Side-chain substitutions in a nanobody against chemosensory protein CSP2

The target is chemosensory protein CSP2 from Olethreutinae: MRLLILLSLGLFAGTMAGDIEDMFKVDPEPLLKDQDKWKVLFECLMDRAPCGEYQIVRDTLPKVLASKCEQCTPEQKEKLDNVVKAYLDKYPKDYAEIMNKYFPKPE

The starting nanobody, numbered sequentially rather than by an antibody scheme: QWQLVESGGGLVQAGGSLRLSCTASGFSSDDDAVGWYRQTAGNEREWVAFITRRGRIVYADSVKGRFTISRDNAKNTVYLQMNSLKPEDTAVYYCAAGNPSTLYASWGQGTPVTVSS

In silico complex, binder last:
């Protein structure tokens, strides 16, 4: 009987720390250079189009922003900060919509 | 951390003007992206105007040409000059700051604006 193996391999791959690590494997450079790739991610984040390769970002980024990256390593926080600054500078309208949808608001 | 306080809301007739102010109080030195959002009763909050950290300004289409956002970094204050107001501009107006360095957004408590027909 392999129940214990299935339970141990029941695959906690969806842990918050693992999800964050997987999200950071998505290369930000093509998104900054190619507006069409950015549009795919943006429309996915706004729930207006399928996410495709960006599904990990759609599933993880809202949790990261809601928790203010509390479960991020210091290196991950710095990387995310740099990426967000670059996207803000390049895509300010899209950033404003993302901020409105996902950033924590007062009750 | 920024603490944001809105002011300048009130009752105004259609076609009138109001100037909203958003003052950061506290010890943040980050003049990152700052903007105005509004929420009408029973609807989701929507963005209105935004200044990026590098000074780029963007407006929602519904307010372009009527609203002007400006920033006075020496006073830690962002203004929203609202001209040619319409009844559909009636909302609670919130200022918000996005601070990429801390991955946080700070929101004010809101200032109500009512535009009578």

However plausible they look, all structures and binding effects here are computed, not measured.

The first mutant, S101→K in CDR3, leaves predicted affinity about the same. The serine's backbone hydrogen-bonds to target D81, while the lysine only grazes that residue and forms no salt bridge despite its opposite charge. The starting design remains the template, the best design so far on which each mutant is built.

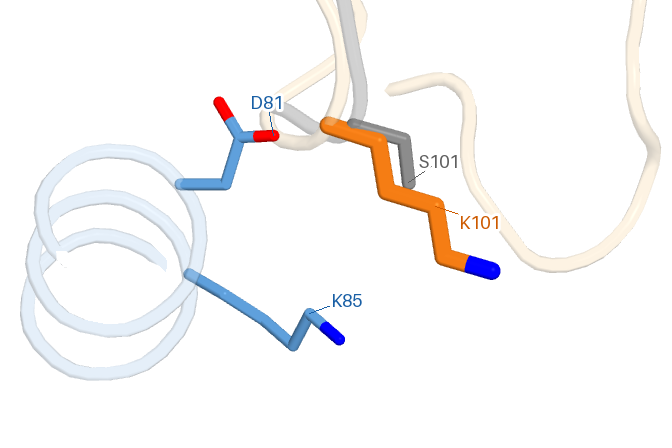
S101→K beside target D81 and K85, with the old side chain gray, the new one orange and target residues blue. These views use one predicted model apiece and draw its polar contacts as dashes; some don't hold up in repeat predictions, and the text doesn't count them.

T102→F with Y104→E, both in CDR3, outperforms the template in silico. The threonine has no steady contact, whereas the phenylalanine reaches target C69, K77 and D81. The glutamate keeps little of the tyrosine's contact with target K68. Burying the new ring is a plausible source of the gain, though neither substitution is tested alone here. Both enter the template.

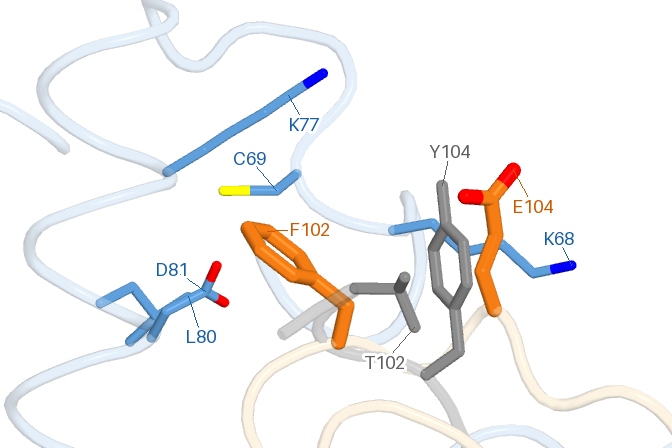
T102→F and Y104→E with target K68, C69, K77, L80 and D81.

Combining F50→Y and Y59→R in CDR2 with L103→F in CDR3 lowers predicted affinity. Binder F50 lies against target L88, Y95, A96 and M99, and tyrosine keeps only L88, perhaps because its hydroxyl suits this greasy patch poorly. Binder position 103 retains target L65 but loses K68, F103 and P104. Position 59 has hardly any contact to lose.

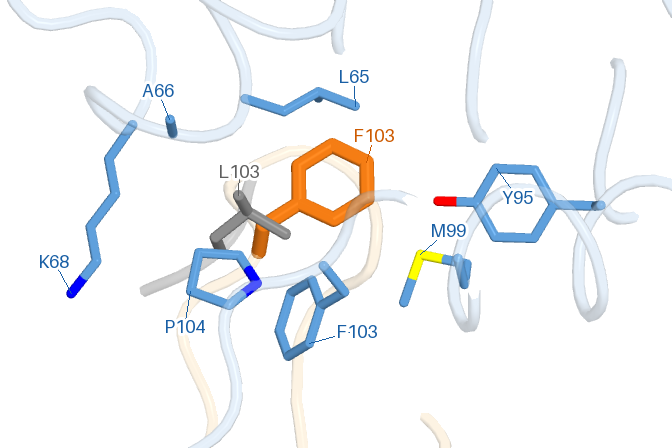
L103→F among target residues including L65, K68, F103 and P104.

With A33→P in CDR1, the nanobody is more likely to bind, by the model. Alanine has no steady contact and proline only brushes target Y95, while binder N99 takes over from S101 against target D81. These contacts explain little, although proline may help by stiffening the backbone. The substitution is carried forward.

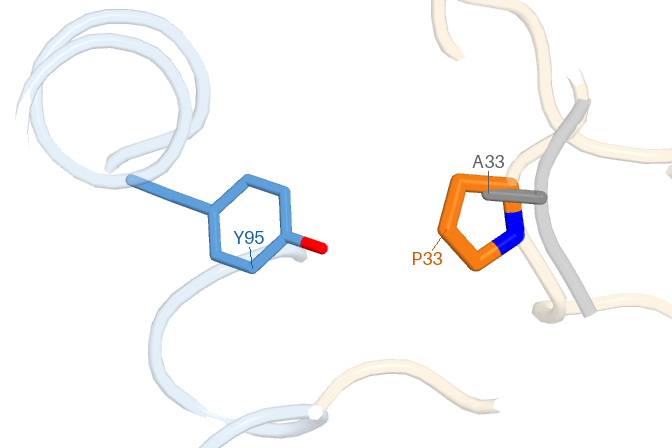
A33→P next to target Y95.

V58→L in CDR2 plus L103→D in CDR3 underperforms badly in silico. In the template, the valine rests on target P92 and K93, and the leucine on target K68 and C69. The mutant cannot be placed reliably, so its contacts are unknown. Putting a charge where a nonpolar side chain sits could be costly, but V58→L may share the blame.

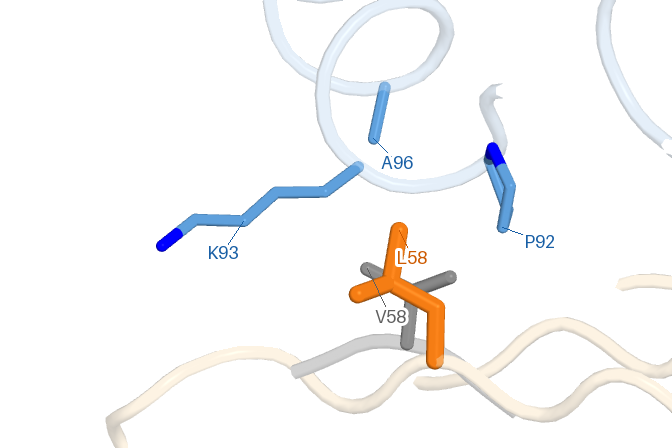
V58→L with target P92, K93 and A96.

S29→V in CDR1 gives much lower predicted affinity. Neither side chain touches the target steadily, so there is no local explanation. Farther away, framework W47 loses its hold on target M99 and N100 while other contacts form, which suggests an indirect effect on how the nanobody sits.

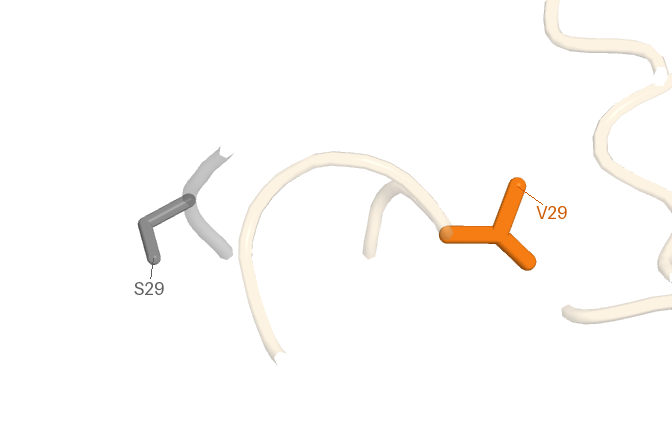
S29→V, with the old binder laid onto the new pose and no target residue near enough to draw.

A mutant carrying F50→I and R56→K in CDR2 and L103→D in CDR3 is far less likely to bind, by the model. Isoleucine keeps only target A96 from the patch under the phenylalanine, and lysine loses the arginine's hydrogen bond to the target D89 backbone. The pose shifts, and although the aspartate forms a salt bridge with target K77, that apparently cannot offset the losses.

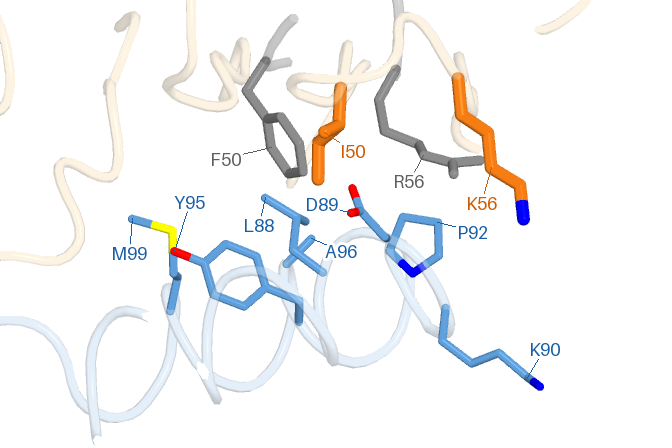
F50→I and R56→K with target L88, D89, K90, P92, Y95, A96 and M99.

D31→N in CDR1, together with G98→V and A105→L in CDR3, raises predicted affinity. The aspartate pairs with target K85 but also sits near the negative target D89, and asparagine gives up both attraction and repulsion. Positions 98 and 105 start without steady contacts; now valine skims target L88 and M99, and leucine meets target F103. Added nonpolar contact and relieved repulsion may both help, but the pose also shifts and the credit cannot be divided. All three join the template.

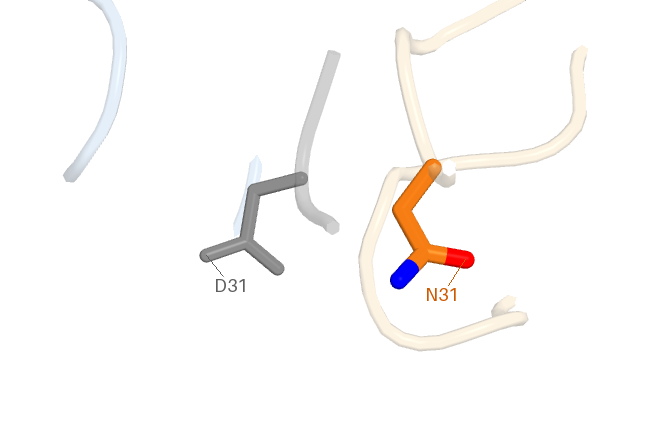
D31→N, with the old binder laid onto the new pose and no target residue within drawing range.

For L103→W in CDR3, predicted affinity is much lower. The leucine now nestles among target C69, K77, L80, D81 and V84. Tryptophan adds target L65, K68 and a hydrogen bond to the K77 backbone, but leaves D81 and V84, and binder F50 loses target M99. The large ring probably cannot sit where leucine does.

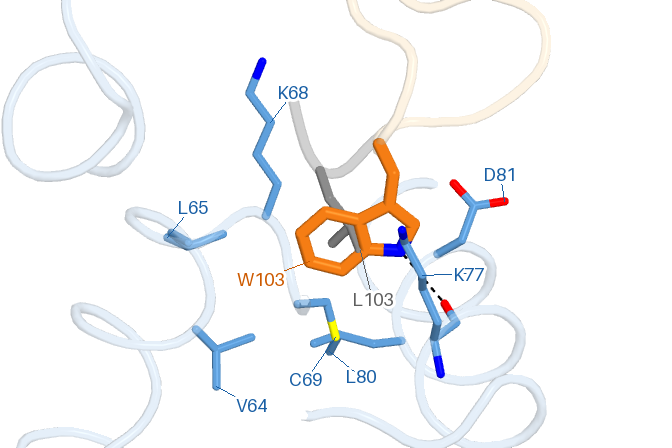
L103→W among target residues including L65, K68, C69, K77, L80 and D81.

R53→S in CDR2 with F102→L and L105→N in CDR3 falls far behind the template in silico. Serine loses the arginine's salt bridge to target D89. Binder F102, which now lies along target V84, K85 and L88 with a backbone hydrogen bond to D81, gives way to a leucine that merely grazes target K68. The polar asparagine scarcely reaches target F103, so each site loses contact.

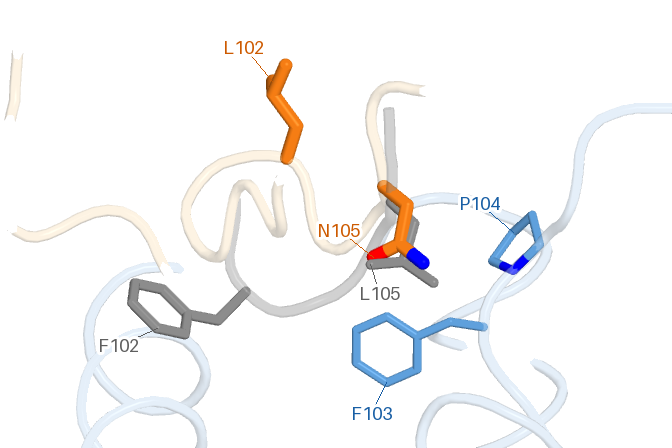
F102→L and L105→N with target F103 and P104, the old binder laid onto the new pose.

Pairing R56→K in CDR2 with L103→I in CDR3 makes binding less likely, by the model. Lysine stays against target P92 but loses the hydrogen bonds to the backbone of target D89 and K90, which arginine's broad guanidinium group seems better able to span. Isoleucine exchanges target D81 for L65. Either conservative change could contribute.

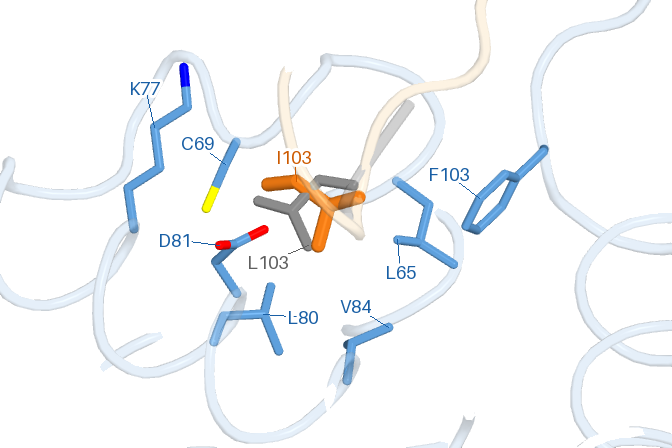
L103→I with target L65, C69, K77, L80, D81, V84 and F103.

When R56→V and V58→E in CDR2 accompany L103→I, predicted affinity drops sharply. Isoleucine makes the same exchange as before, and valine's side chain cannot replace the arginine's hydrogen bonds. Glutamate touches target K93 without a salt bridge and loses target P92, while binder R53 loses its bridge to target D89. The larger drop therefore seems to arise from the CDR2 substitutions.

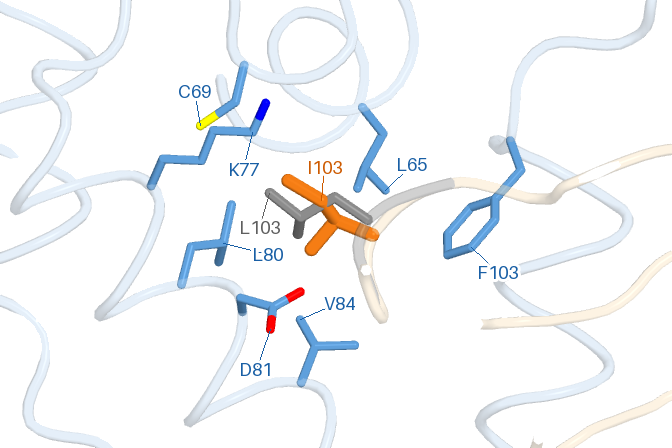
L103→I in this mutant, amid target residues including L65, C69, K77, L80 and V84.

R54→N and R56→A in CDR2, with L105→M in CDR3, underperform in silico. The salt bridge from binder R54 to target D89 disappears, as do the hydrogen bonds from binder R56 to the target backbone. Methionine preserves the contact with target F103. The missing arginines are the likelier cause, though binder L103 also slips off target D81 and V84.

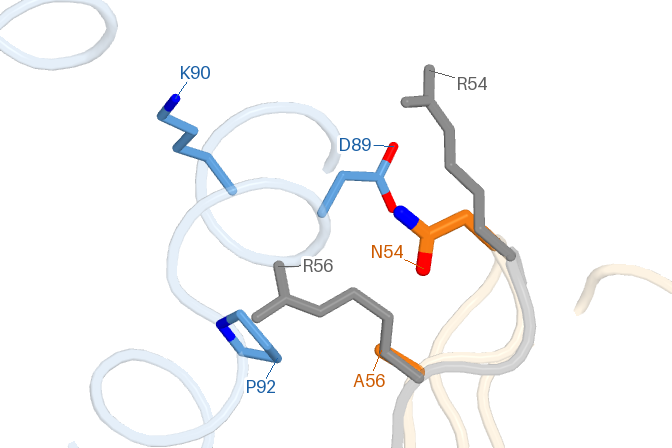
R56→A and R54→N near target D89, K90 and P92.

The CDR3 pair L103→D and L105→W is much less likely to bind, by the model. Tryptophan still meets target F103, but aspartate keeps none of the leucine's contacts and the pose shifts. A carboxylate is presumably unwelcome beside the target's nonpolar L80 and V84 and acidic D81.

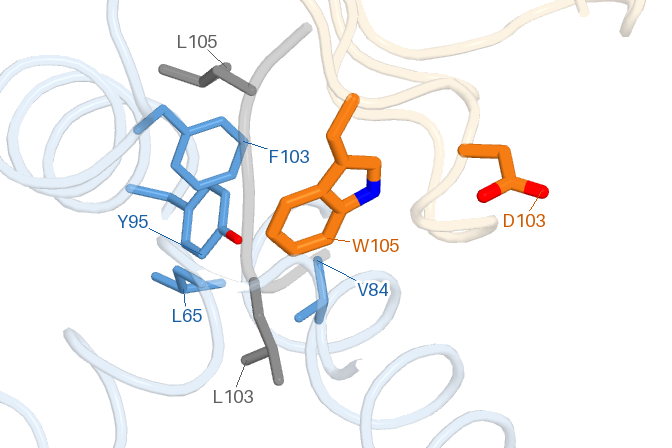
L103→D and L105→W with target L65, V84, Y95 and F103, the old binder laid onto the new pose.

R53→G in CDR2 with N99→L and F102→L in CDR3 yields lower predicted affinity. Glycine forfeits the salt bridge to target D89, and leucine at 102 holds none of the phenylalanine's contacts. Position 99 has no steady contact either way. A new hydrogen bond from binder T52 to target D89 seems insufficient compensation.

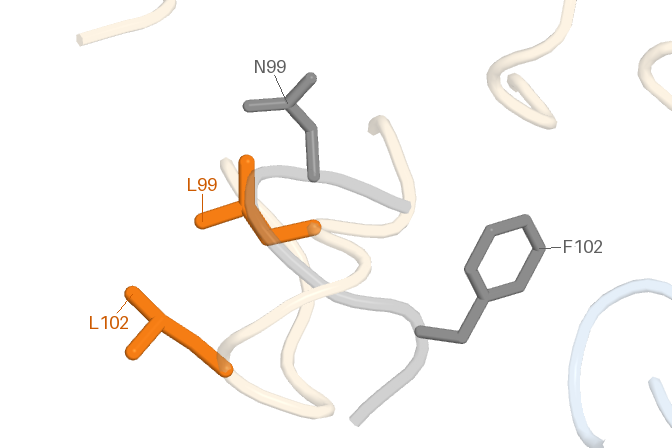
F102→L and N99→L, with the old binder laid onto the new pose and no target residue close enough to show.

Substituting R53→L in CDR2 and S101→G and F102→I in CDR3 leaves the mutant far below the template in silico. Leucine stays against target K85 but cannot pair with D89, and position 101 remains marginal. Isoleucine keeps the backbone hydrogen bond to target D81 and the contact with V84, but misses K85 and L88, suggesting that it lacks the ring's reach along this helix.

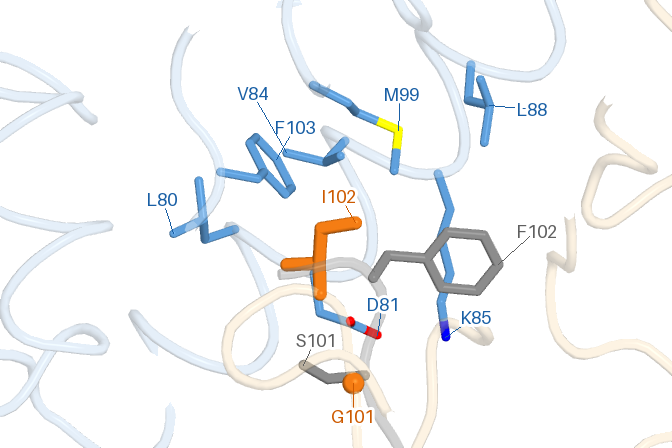
F102→I and S101→G with target residues including D81, V84, K85, L88 and F103.

With R53→Y in CDR2 and F102→A in CDR3, predicted affinity is lower. Alanine keeps the backbone hydrogen bond to target D81 and touches V84 and K85, but not L88. Tyrosine loses the salt bridge, yet lies against target K85, L88 and D89 and bonds to D89 through its backbone, which may cushion the loss.

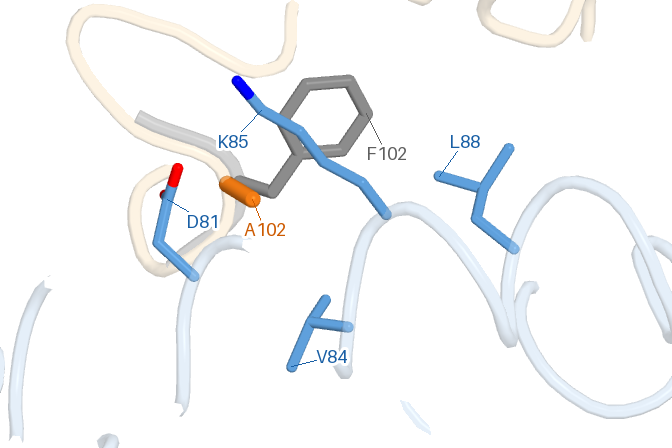
F102→A with target D81, V84, K85 and L88.

F102→T alone, restoring the starting CDR3 residue, makes the nanobody far less likely to bind, by the model. Threonine leaves the target helix from D81 to L88 and only brushes target K68 and C69. This isolates position 102 and supports the idea that the phenylalanine anchors the loop in this template.

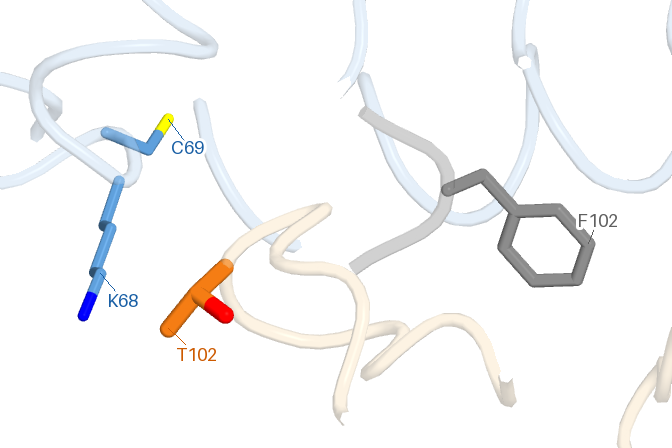
F102→T with target K68 and C69, the old binder laid onto the new pose.

L105→Y in CDR3 underperforms by a wide margin in silico. Tyrosine keeps target F103 and adds target K68, P104 and a hydrogen bond to the L65 backbone. Meanwhile the framework contacts rearrange: binder R45 leaves target K105 and P106 for N100, and binder W47 loses its backbone bond to N100. The bulkier ring may gain its contacts at the expense of the overall fit.

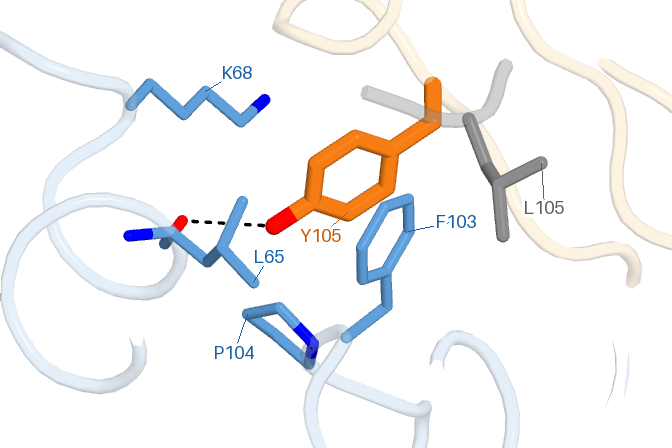
L105→Y with target L65, K68, F103 and P104.

The best design overall carries D31→N, A33→P, G98→V, T102→F, Y104→E and A105→L. Its predicted affinity is far higher than that of the starting nanobody, and its interface is modelled with confidence.

Final sequence: QWQLVESGGGLVQAGGSLRLSCTASGFSSDNDPVGWYRQTAGNEREWVAFITRRGRIVYADSVKGRFTISRDNAKNTVYLQMNSLKPEDTAVYYCAAVNPSFLELSWGQGTPVTVSS

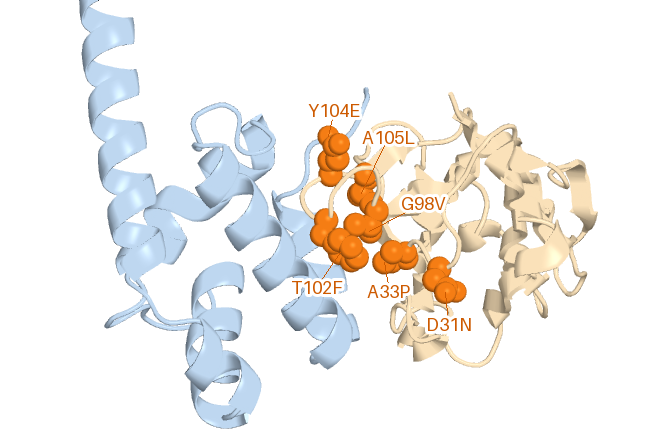
The final complex, with the target pale blue, the binder pale orange and side chains that differ from the start as orange spheres.

Against CSP2, the predictions favor a CDR3 with nonpolar side chains of particular shapes: phenylalanine at 102 along target V84, K85 and L88, leucine at 103 among target C69, K77, L80, D81 and V84, and leucine at 105 against target F103. Beside them, binder E104 forms a salt bridge with target K68 in the final model.

In CDR2 they favor arginines at 53, 54 and 56, the first two pairing with target D89 and the third bonding to the backbone of target D89 and K90. Nonpolar binder F50 and V58 meet target M99 and P92, respectively, although all these CDR2 preferences rest on combined substitutions. Proline is favored at binder position 33. The framework completes the modelled interface, with W47 on the target helix from K93 to N100, D61 paired with target K93, and R45 and W107 at the target's C-terminal tail.

The predictions argue against aspartate or aromatic rings at binder position 103, large aromatics at 105, smaller side chains at 102, valine at 29 and removal of the CDR2 arginines. They also caution against trusting a new hydrogen bond or salt bridge when existing contacts are lost along with it.